# Study guide: what a minibinder needs against a DUF1488 domain

The target is a DUF1488 domain-containing protein from Bradyrhizobium; the name marks a domain of unknown function. The binder is a single chain of 69 residues. Every structure and every outcome below comes from computation, not from a measurement, and whether any of these designs really binds is unknown.

Target sequence: MPLTRGKVLGYDLERLAFRFSMLNDEKTVECQISDAAMDKLAGERGTLSTARQAQFLAHRDAIEQIASDLFDAAPTVKGAVVRIFTKHIPK

Starting binder sequence: MSIILKILIYFIKKILRKYGVKIEKSDSPKDLPAKAVNLLDNVNVSPADEAEGVNLIFLANKQIRKEEQ

Predicted structure:
Amino acid sequence: MPLTRGKVLGYDLERLAFRFSMLNDEKTVECQISDAAMDKLAGERGTLSTARQAQFLAHRDAIEQIASDLFDAAPTVKGAVVRIFTKHIPK
Amino acid sequence: MSIILKILIYFIKKILRKYGVKIEKSDSPKDLPAKAVNLLDNVNVSPADEAEGVNLIFLANKQIRKEEQ
């Protein structure tokens, strides 16, 4: 059940996470990736909030694959946010 | 610190303790939302606790920012 690309929603300072969406068929699936998870994926540390959109865009394909894999493993569909944490990042 | 923030911090501490995270006396209440993010990043918690933790982190950070203005 592959998710397809949605929208870039932006960095959220209160959630300490970058927000984006993906599509399951025609339904929007809200997604988030934590600061630490995105740093781990990028091999970076201490990325500033103002650099988070660029960091996301640079790794977007990999982040979206992880979101799709999490969605497939936990098919809780309606109202659920796919949340990528450090524990979900390979290696 | 406001009563609202104290309540939010109380519930954050409760989740942290439930999963064995140590809360040091040197820990500022303003640092506890970040500790909760670290818990969610590294520990598999129940789906209910994850949802509650995310909401508490959001509300606490929002309240902290409001009080620092």

The site on the target combines a loop (Leu13, Glu14, Arg15), strand residues (Leu16, Ser34, Arg83) and a chain segment running from Phe85 into the helix residues Thr86 and Lys87. It therefore offers greasy surface, one acid and several basic groups.

The starting binder meets it with two helices and the loop between them. On helix 2, Leu40 lies against Phe85, and Asp41 hydrogen-bonds with Ser34 and Thr86. In the loop, the backbone of Val43 hydrogen-bonds to Lys87. On helix 3, Glu50 touches Phe85, Val54 touches Arg83, Phe58 covers Glu14 and Arg15, and Asn61 and Arg65 both engage Glu14.

Each trial changes the template, meaning the best design so far. Try to answer each question before reading on.

## Trial 1: Phe58His

After the replacement Phe58His, does predicted binding to the target go down?

Prediction: Yes, it goes down. The starting design stays the template.

Position 58 is on the binder's helix 3, where Phe58 rests on the target's Glu14 and Arg15. With His58 the model settles on no reliable placement, so the new contacts cannot be read. A likely reason is that histidine's ring is smaller and more polar, and so covers this patch less well than phenylalanine.

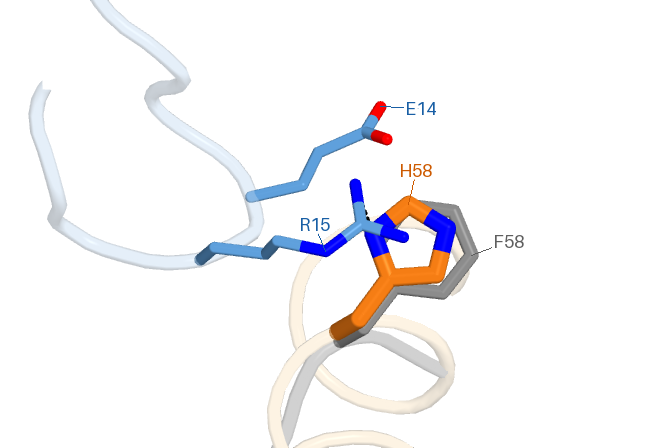
Phe58His beside the target's Glu14 and Arg15, with the old side chain in gray, the new one in orange and target residues in blue. These views use one predicted model apiece and draw its polar contacts as dashes; the text goes by what most predictions agree on, which may be fewer bonds.

## Trial 2: Val54Glu

Does Val54Glu compromise recognition of the target?

Prediction: No, recognition is about the same. The template does not change.

Val54, on helix 3, lies against the target's Arg83. Glu54 keeps that contact and adds a salt bridge with Arg83 and a hydrogen bond to Gln32. These extra contacts bring no predicted gain. Perhaps the larger, charged side chain carries a cost that offsets them, though the contacts do not show one.

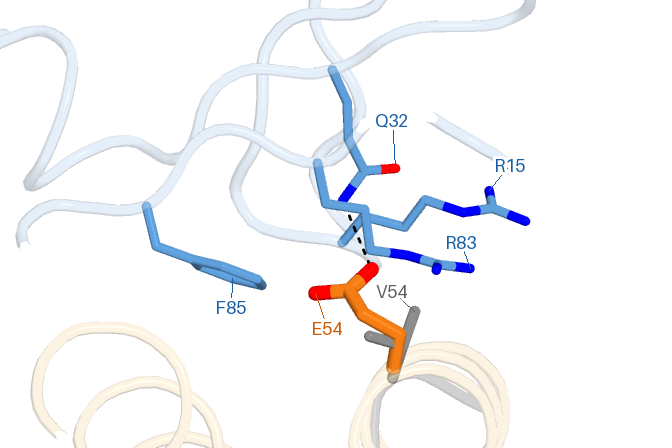
Val54Glu with the target's Arg15, Gln32, Arg83 and Phe85.

## Trial 3: Glu50Arg

True or false: relative to the template, Glu50Arg would favor binding to the target.

Prediction: False; it would disfavor binding, and by a large margin. Glu50 stays.

Glu50 sits on helix 3 against the target's Phe85, with the basic residues Arg83 and Lys87 close by. The model finds no dependable position for Arg50. The probable problem is charge: the replacement puts a positive group where the target is already positive.

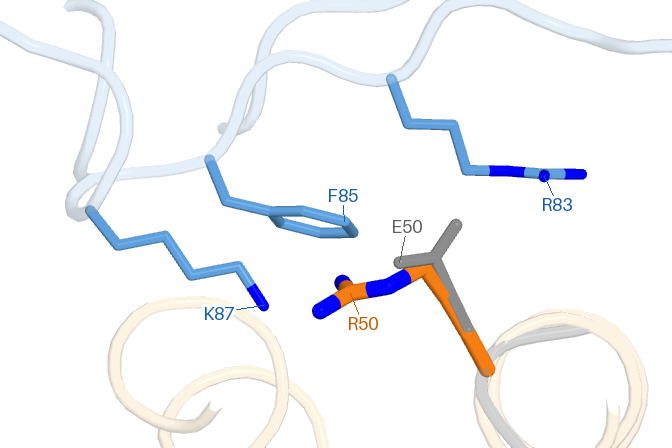
Glu50Arg, laid onto the earlier design's pose, near the target's Arg83, Phe85 and Lys87.

## Trial 4: Pro33Val

Does Pro33Val hurt the binder's predicted binding?

Prediction: No, it helps, and the gain is large. Val33 is carried forward into the new template.

Position 33 is on helix 2, and neither the old proline nor the new valine makes a lasting contact with the target. The interface therefore does not explain the result. One inference is that the effect runs through the binder's own fold, since proline restricts the backbone and valine does so less.

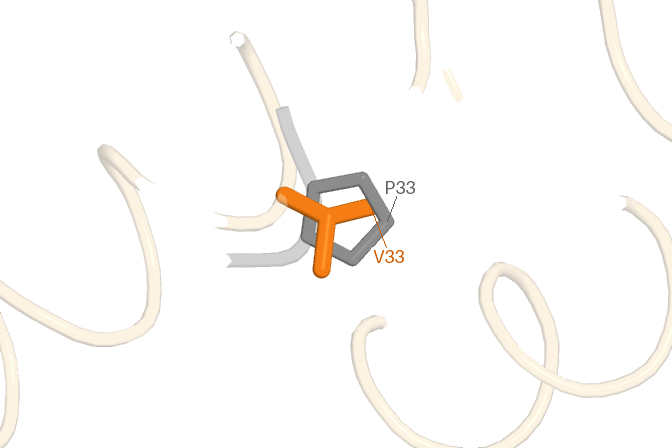
Pro33Val on the binder, with no target residue close enough to be drawn.

## Trial 5: Asn61Gln

Is there any predicted binding benefit from Asn61Gln?

Prediction: None. It is a serious liability, and Asn61 is kept.

On helix 3, the side chain of Asn61 hydrogen-bonds to the backbone of the target's Glu14 and also lies against that residue. Gln61 has the same amide group on a longer side chain, yet the model cannot place it with confidence. Size is the likely issue: the chemistry is preserved, but the reach is not.

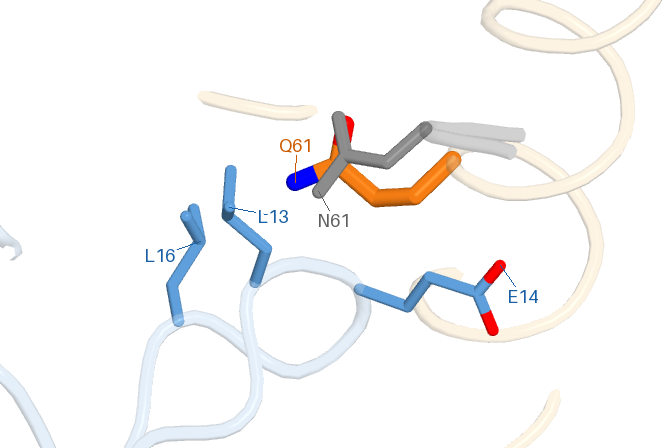
Asn61Gln near the target's Leu13, Glu14 and Leu16.

## Trial 6: Val37Gln with Asn44Asp

After the paired replacements Val37Gln and Asn44Asp, does predicted binding to the target go down?

Prediction: No, it goes up, by a clear margin. Both replacements join the template.

On helix 2, Val37 only grazes the target's Leu16, while Gln37 reaches lightly toward Arg15, Leu16, Ser34 and Phe85. In the loop, Asn44 makes marginal contact with Lys87, and Asp44 forms a salt bridge with it. Pairing an acid with a lysine is a plausible source of the gain, but the two changes arrive together and the credit cannot be divided.

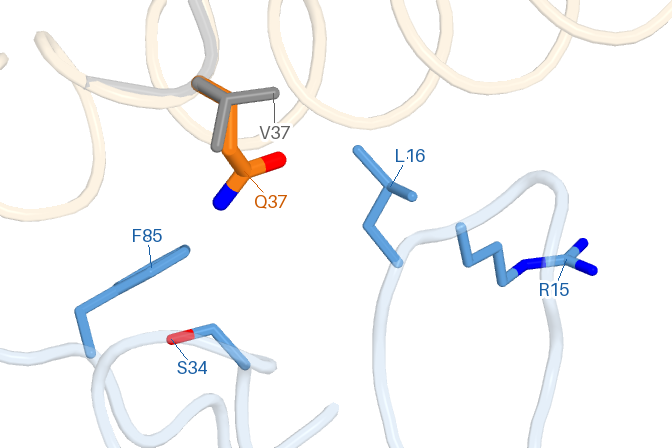
Val37Gln with the target's Arg15, Leu16, Ser34 and Phe85.

## Trial 7: Glu50Ile

Does Glu50Ile compromise recognition of the target?

Prediction: Yes, recognition is badly compromised. The template keeps Glu50.

In the current template, Glu50 on helix 3 touches both Arg83 and Phe85 of the target. Ile50 still lies against Phe85 but loses Arg83. Greasy contact alone does not seem to be enough here. The likely loss is the negative charge beside a basic part of the target, which also fits the poor showing of arginine at this position.

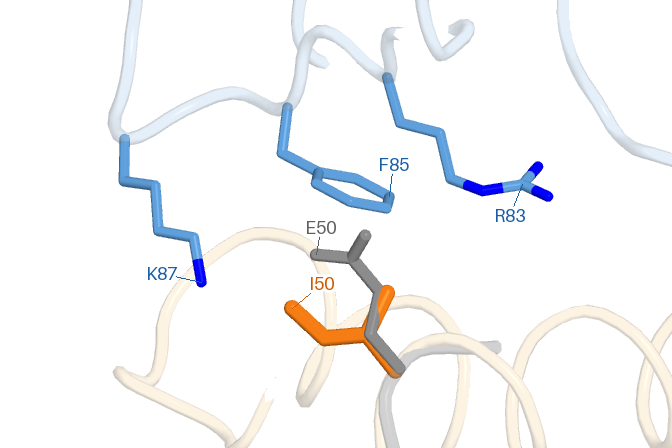
Glu50Ile near the target's Arg83, Phe85 and Lys87.

## Trial 8: Asn42Leu with Asn61His

True or false: relative to the template, Asn42Leu together with Asn61His would favor binding to the target.

Prediction: False; the pair would strongly disfavor binding. Neither replacement is kept.

Asn42, at the end of helix 2, just reaches Thr86 and Lys87, whereas Leu42 lies firmly against Thr86. On helix 3, His61 keeps the hydrogen bond to the backbone of Glu14 and adds contact with Leu16. On paper the contacts look as good or better, so they do not explain the drop, and the trial cannot say which replacement is responsible.

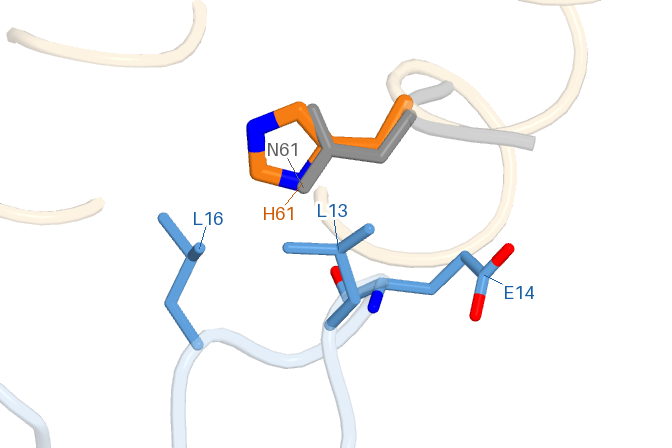
Asn61His with the target's Leu13, Glu14 and Leu16.

## Trial 9: Val33Leu with Val43Ser

Do Val33Leu and Val43Ser, made together, hurt the binder's predicted binding?

Prediction: Yes, they hurt binding. The template keeps both valines.

Residue 33, on helix 2, still has no steady partner on the target. In the loop, Ser43 keeps the backbone hydrogen bond to Lys87. The changes appear elsewhere: Arg65 gains contact with Leu13, while Asp44 loses its salt bridge with Lys87. Losing that charge pair may contribute to the decline, but neither replacement can be singled out.

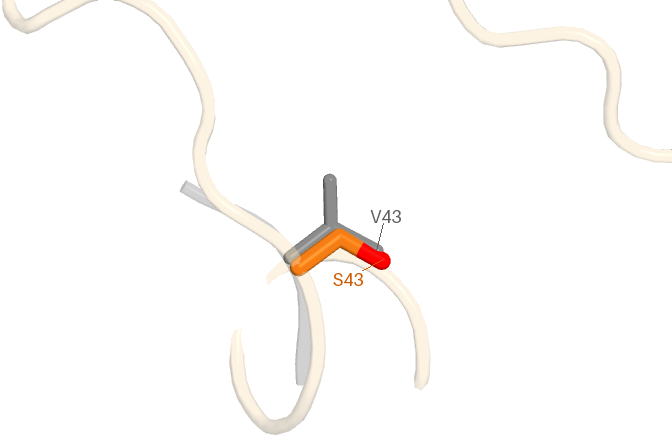
Val43Ser in the binder's loop, with no target residue close enough to be drawn.

## Trial 10: Leu40Phe with Phe58Ala

Is there any predicted binding benefit from Leu40Phe combined with Phe58Ala?

Prediction: None. The pair is a heavy liability, and the template is unchanged.

On helix 2, Phe40 keeps both the contact with the target's Phe85 and the backbone hydrogen bond to Lys87. On helix 3, Ala58 still touches Glu14 and Arg15, and Val54 now reaches Arg15 as well. The list of partners hardly changes. Alanine, however, is far smaller than phenylalanine and probably covers less of the loop. That is only an inference, because the trial does not separate the two replacements.

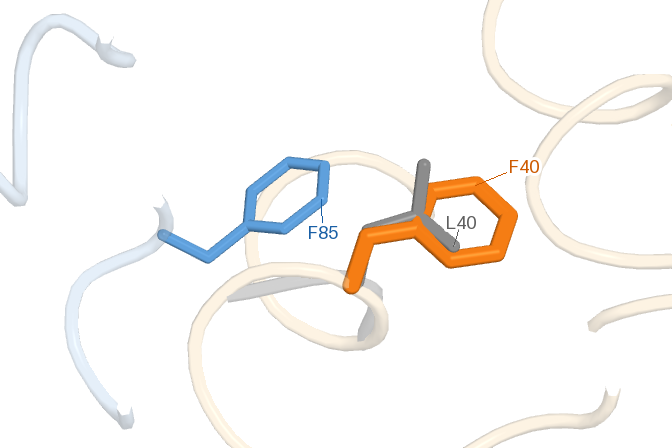
Leu40Phe against the target's Phe85.

## Trial 11: Gln37Leu

After the replacement Gln37Leu, does predicted binding to the target go down?

Prediction: Yes, it goes down. Gln37 remains in the template.

Gln37, on helix 2, lightly touches Arg15, Leu16, Ser34 and Phe85 of the target. Leu37 gives up that spread for a firmer contact with Leu16 alone, and Lys62 on helix 3 loses its contact with Glu14. A polar side chain probably suits this mixed surroundings better than a purely greasy one.

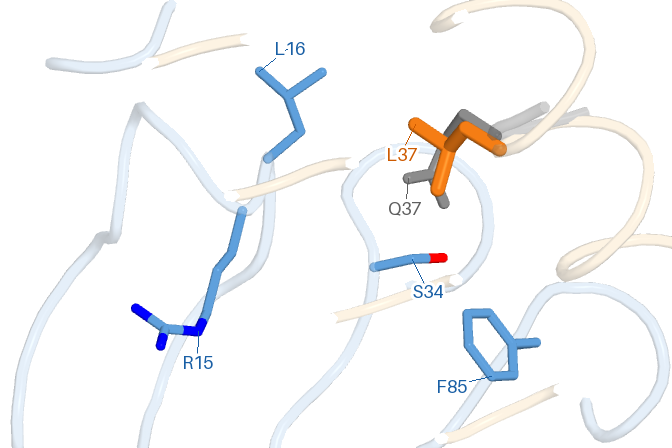
Gln37Leu with the target's Arg15, Leu16, Ser34 and Phe85.

## Trial 12: Glu50Ile with Arg65Met

Does Glu50Ile combined with Arg65Met compromise recognition of the target?

Prediction: Yes, recognition is severely compromised. Both original residues stay.

Both positions are on helix 3. In the template, Glu50 touches Arg83 and Phe85, and Arg65 forms a salt bridge with the target's Glu14. The variant yields no trustworthy pose for either new side chain. Two charged groups are lost at once, which plausibly explains the fall. Glu50Ile already fares very poorly alone, so the share due to Arg65Met stays unknown.

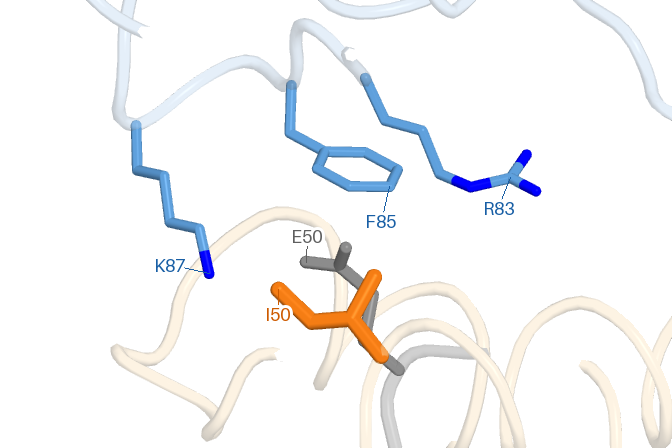
Glu50Ile near the target's Arg83, Phe85 and Lys87.

## Trial 13: Val43Pro

True or false: relative to the template, Val43Pro would favor binding to the target.

Prediction: False; it would disfavor binding by a wide margin. Val43 stays.

Val43 lies in the loop between helices 2 and 3, and its backbone hydrogen-bonds to the target's Lys87. With Pro43 the modelled placement is too uncertain to interpret. Because proline restricts the backbone, it is a likely poor fit at a position that works through its backbone.

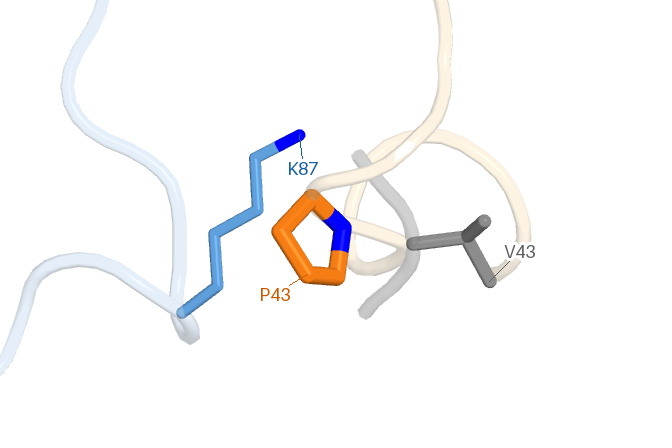
Val43Pro, laid onto the earlier design's pose, near the target's Lys87.

## Trial 14: Leu40Asp

Does Leu40Asp hurt the binder's predicted binding?

Prediction: Yes, it hurts binding greatly. The template keeps Leu40.

Leu40, on helix 2, sets its greasy side chain against the target's Phe85, while its backbone hydrogen-bonds to Lys87. No confident arrangement emerges for Asp40. The simplest inference is polarity: a charged side chain is a poor partner for an aromatic, nonpolar one.

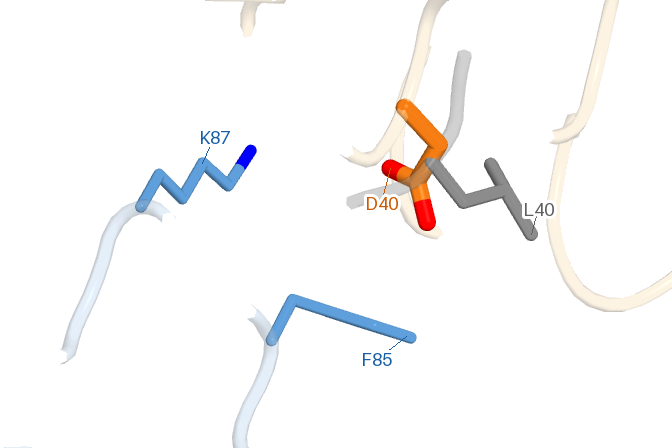
Leu40Asp near the target's Phe85 and Lys87.

## Trial 15: Ile57Leu with Arg65Gln

Is there any predicted binding benefit from Ile57Leu together with Arg65Gln?

Prediction: None. The pair is a severe liability, and neither replacement is carried forward.

Both residues are on helix 3. Ile57 makes only a faint contact with the target's Glu14, whereas Arg65 forms a salt bridge with it. The model is unsure where either new side chain goes. Glutamine is polar but uncharged, so it cannot restore the salt bridge. That is the more plausible cause, although the pair leaves it unproven.

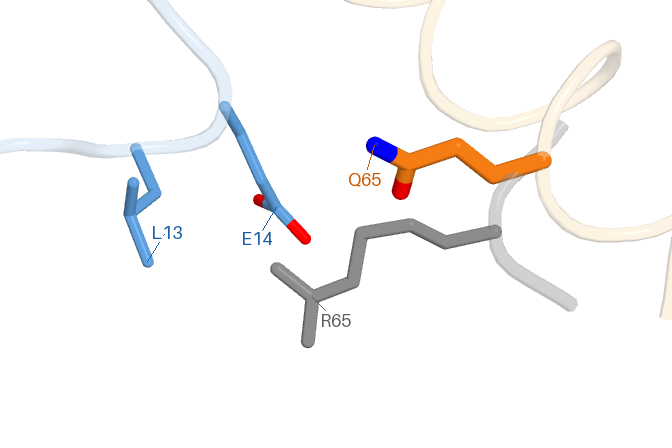
Arg65Gln with the target's Leu13 and Glu14.

## Trial 16: Val54Ala

After the replacement Val54Ala, does predicted binding to the target go down?

Prediction: No, it goes up, by a clear margin. Ala54 enters the template.

On helix 3, Val54 lies against the target's Arg83, and Ala54 does the same. Since the contact is unchanged, it does not account for the gain. A smaller side chain may simply sit more comfortably here. Glutamate, which is larger, gained a salt bridge at this position and still only broke even.

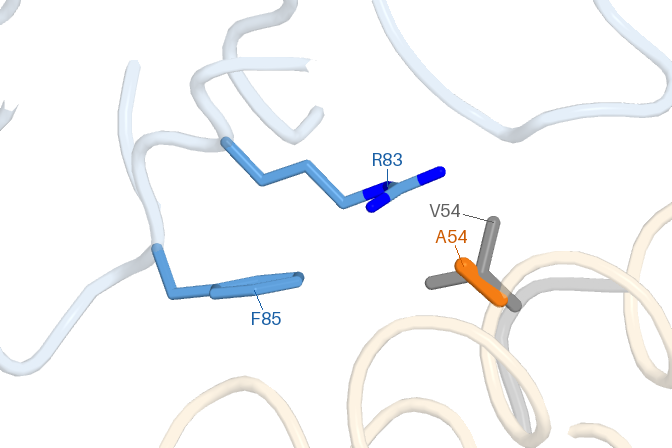
Val54Ala with the target's Arg83 and Phe85.

## Trial 17: Val43Thr

Does Val43Thr compromise recognition of the target?

Prediction: No, recognition is essentially unaffected. The template keeps Val43.

In the loop, Thr43 retains the backbone hydrogen bond to Lys87 that Val43 makes. Threonine is close to valine in size, and the interaction belongs to the backbone, so a level result is reasonable.

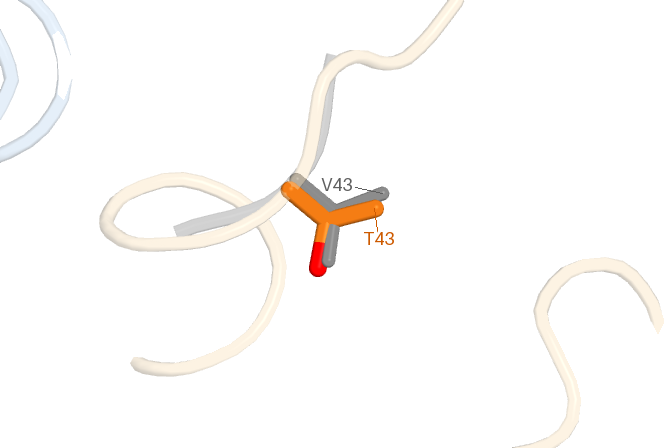
Val43Thr in the binder's loop, with no target residue close enough to be drawn.

## Trial 18: Phe11Lys with Leu32Thr

True or false: relative to the template, Phe11Lys with Leu32Thr would favor binding to the target.

Prediction: False; the pair would disfavor binding. The template stands.

Phe11 is on helix 1 and Leu32 on helix 2, and neither residue touches the target steadily before or after the change. The interface gives no explanation. Both replacements swap a greasy side chain for a polar one, which may weaken packing within the binder, but this is a guess, and the two are not separated.

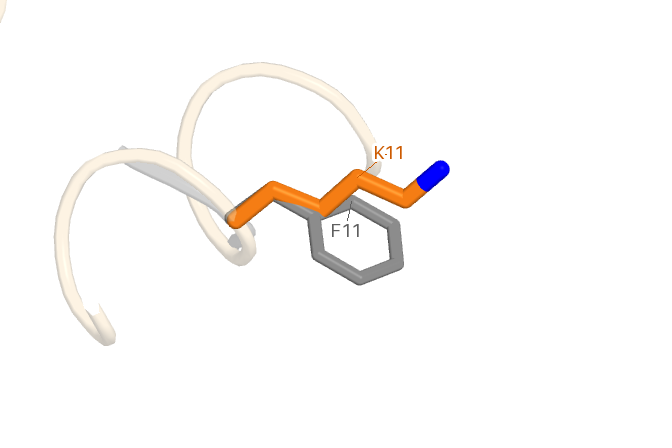
Phe11Lys on the binder's helix 1, with no target residue close enough to be drawn.

## The best design

The best design overall is the template left after the last trial. It carries Pro33Val, Val37Gln, Asn44Asp and Val54Ala, and its predicted binding is far better than that of the starting design.

Final binder sequence: MSIILKILIYFIKKILRKYGVKIEKSDSPKDLVAKAQNLLDNVDVSPADEAEGANLIFLANKQIRKEEQ

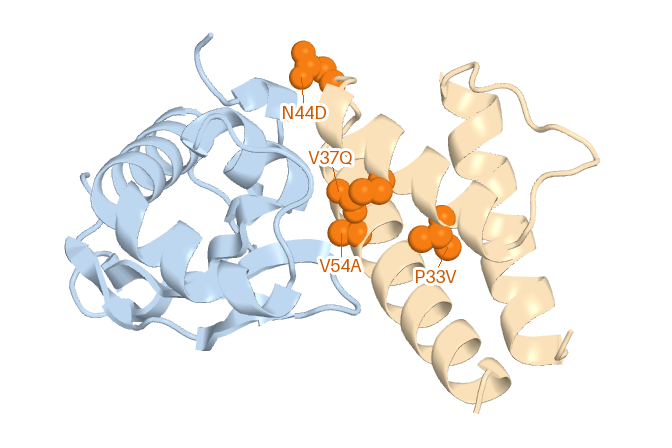
The whole final complex, with the target in pale blue, the binder in pale orange and the side chains that differ from the start as orange spheres.

## What this target wants from a binder

The predictions favor a greasy side chain at position 40, against the target's Phe85. Leucine serves there and aspartate does not; phenylalanine was tried only alongside another change. Next to it, Asp41 hydrogen-bonds with Ser34 and Thr86, an arrangement no trial tests.

Around the target's basic residues, they favor acids. Glu50 faces Arg83 and Phe85, and both arginine and isoleucine do very poorly in its place. Asp44 pairs with Lys87, though its benefit arrived together with Gln37. At position 37, polar glutamine is preferred to leucine.

At position 43 the backbone does the work: valine and threonine are equivalent, proline is to be avoided, and serine remains unclear because it came with another change. Position 54, against Arg83, favors small alanine.

Near the target's Glu14, the predictions favor a large aromatic at 58, asparagine at 61 and probably a positive charge at 65. Histidine at 58 and glutamine at 61 are poor choices. The evidence on Arg65 is weaker, since it was only ever changed in company.

Finally, residues away from the interface matter too. Pro33Val brings a large predicted gain without touching the target, so a contact list alone is not a sufficient guide.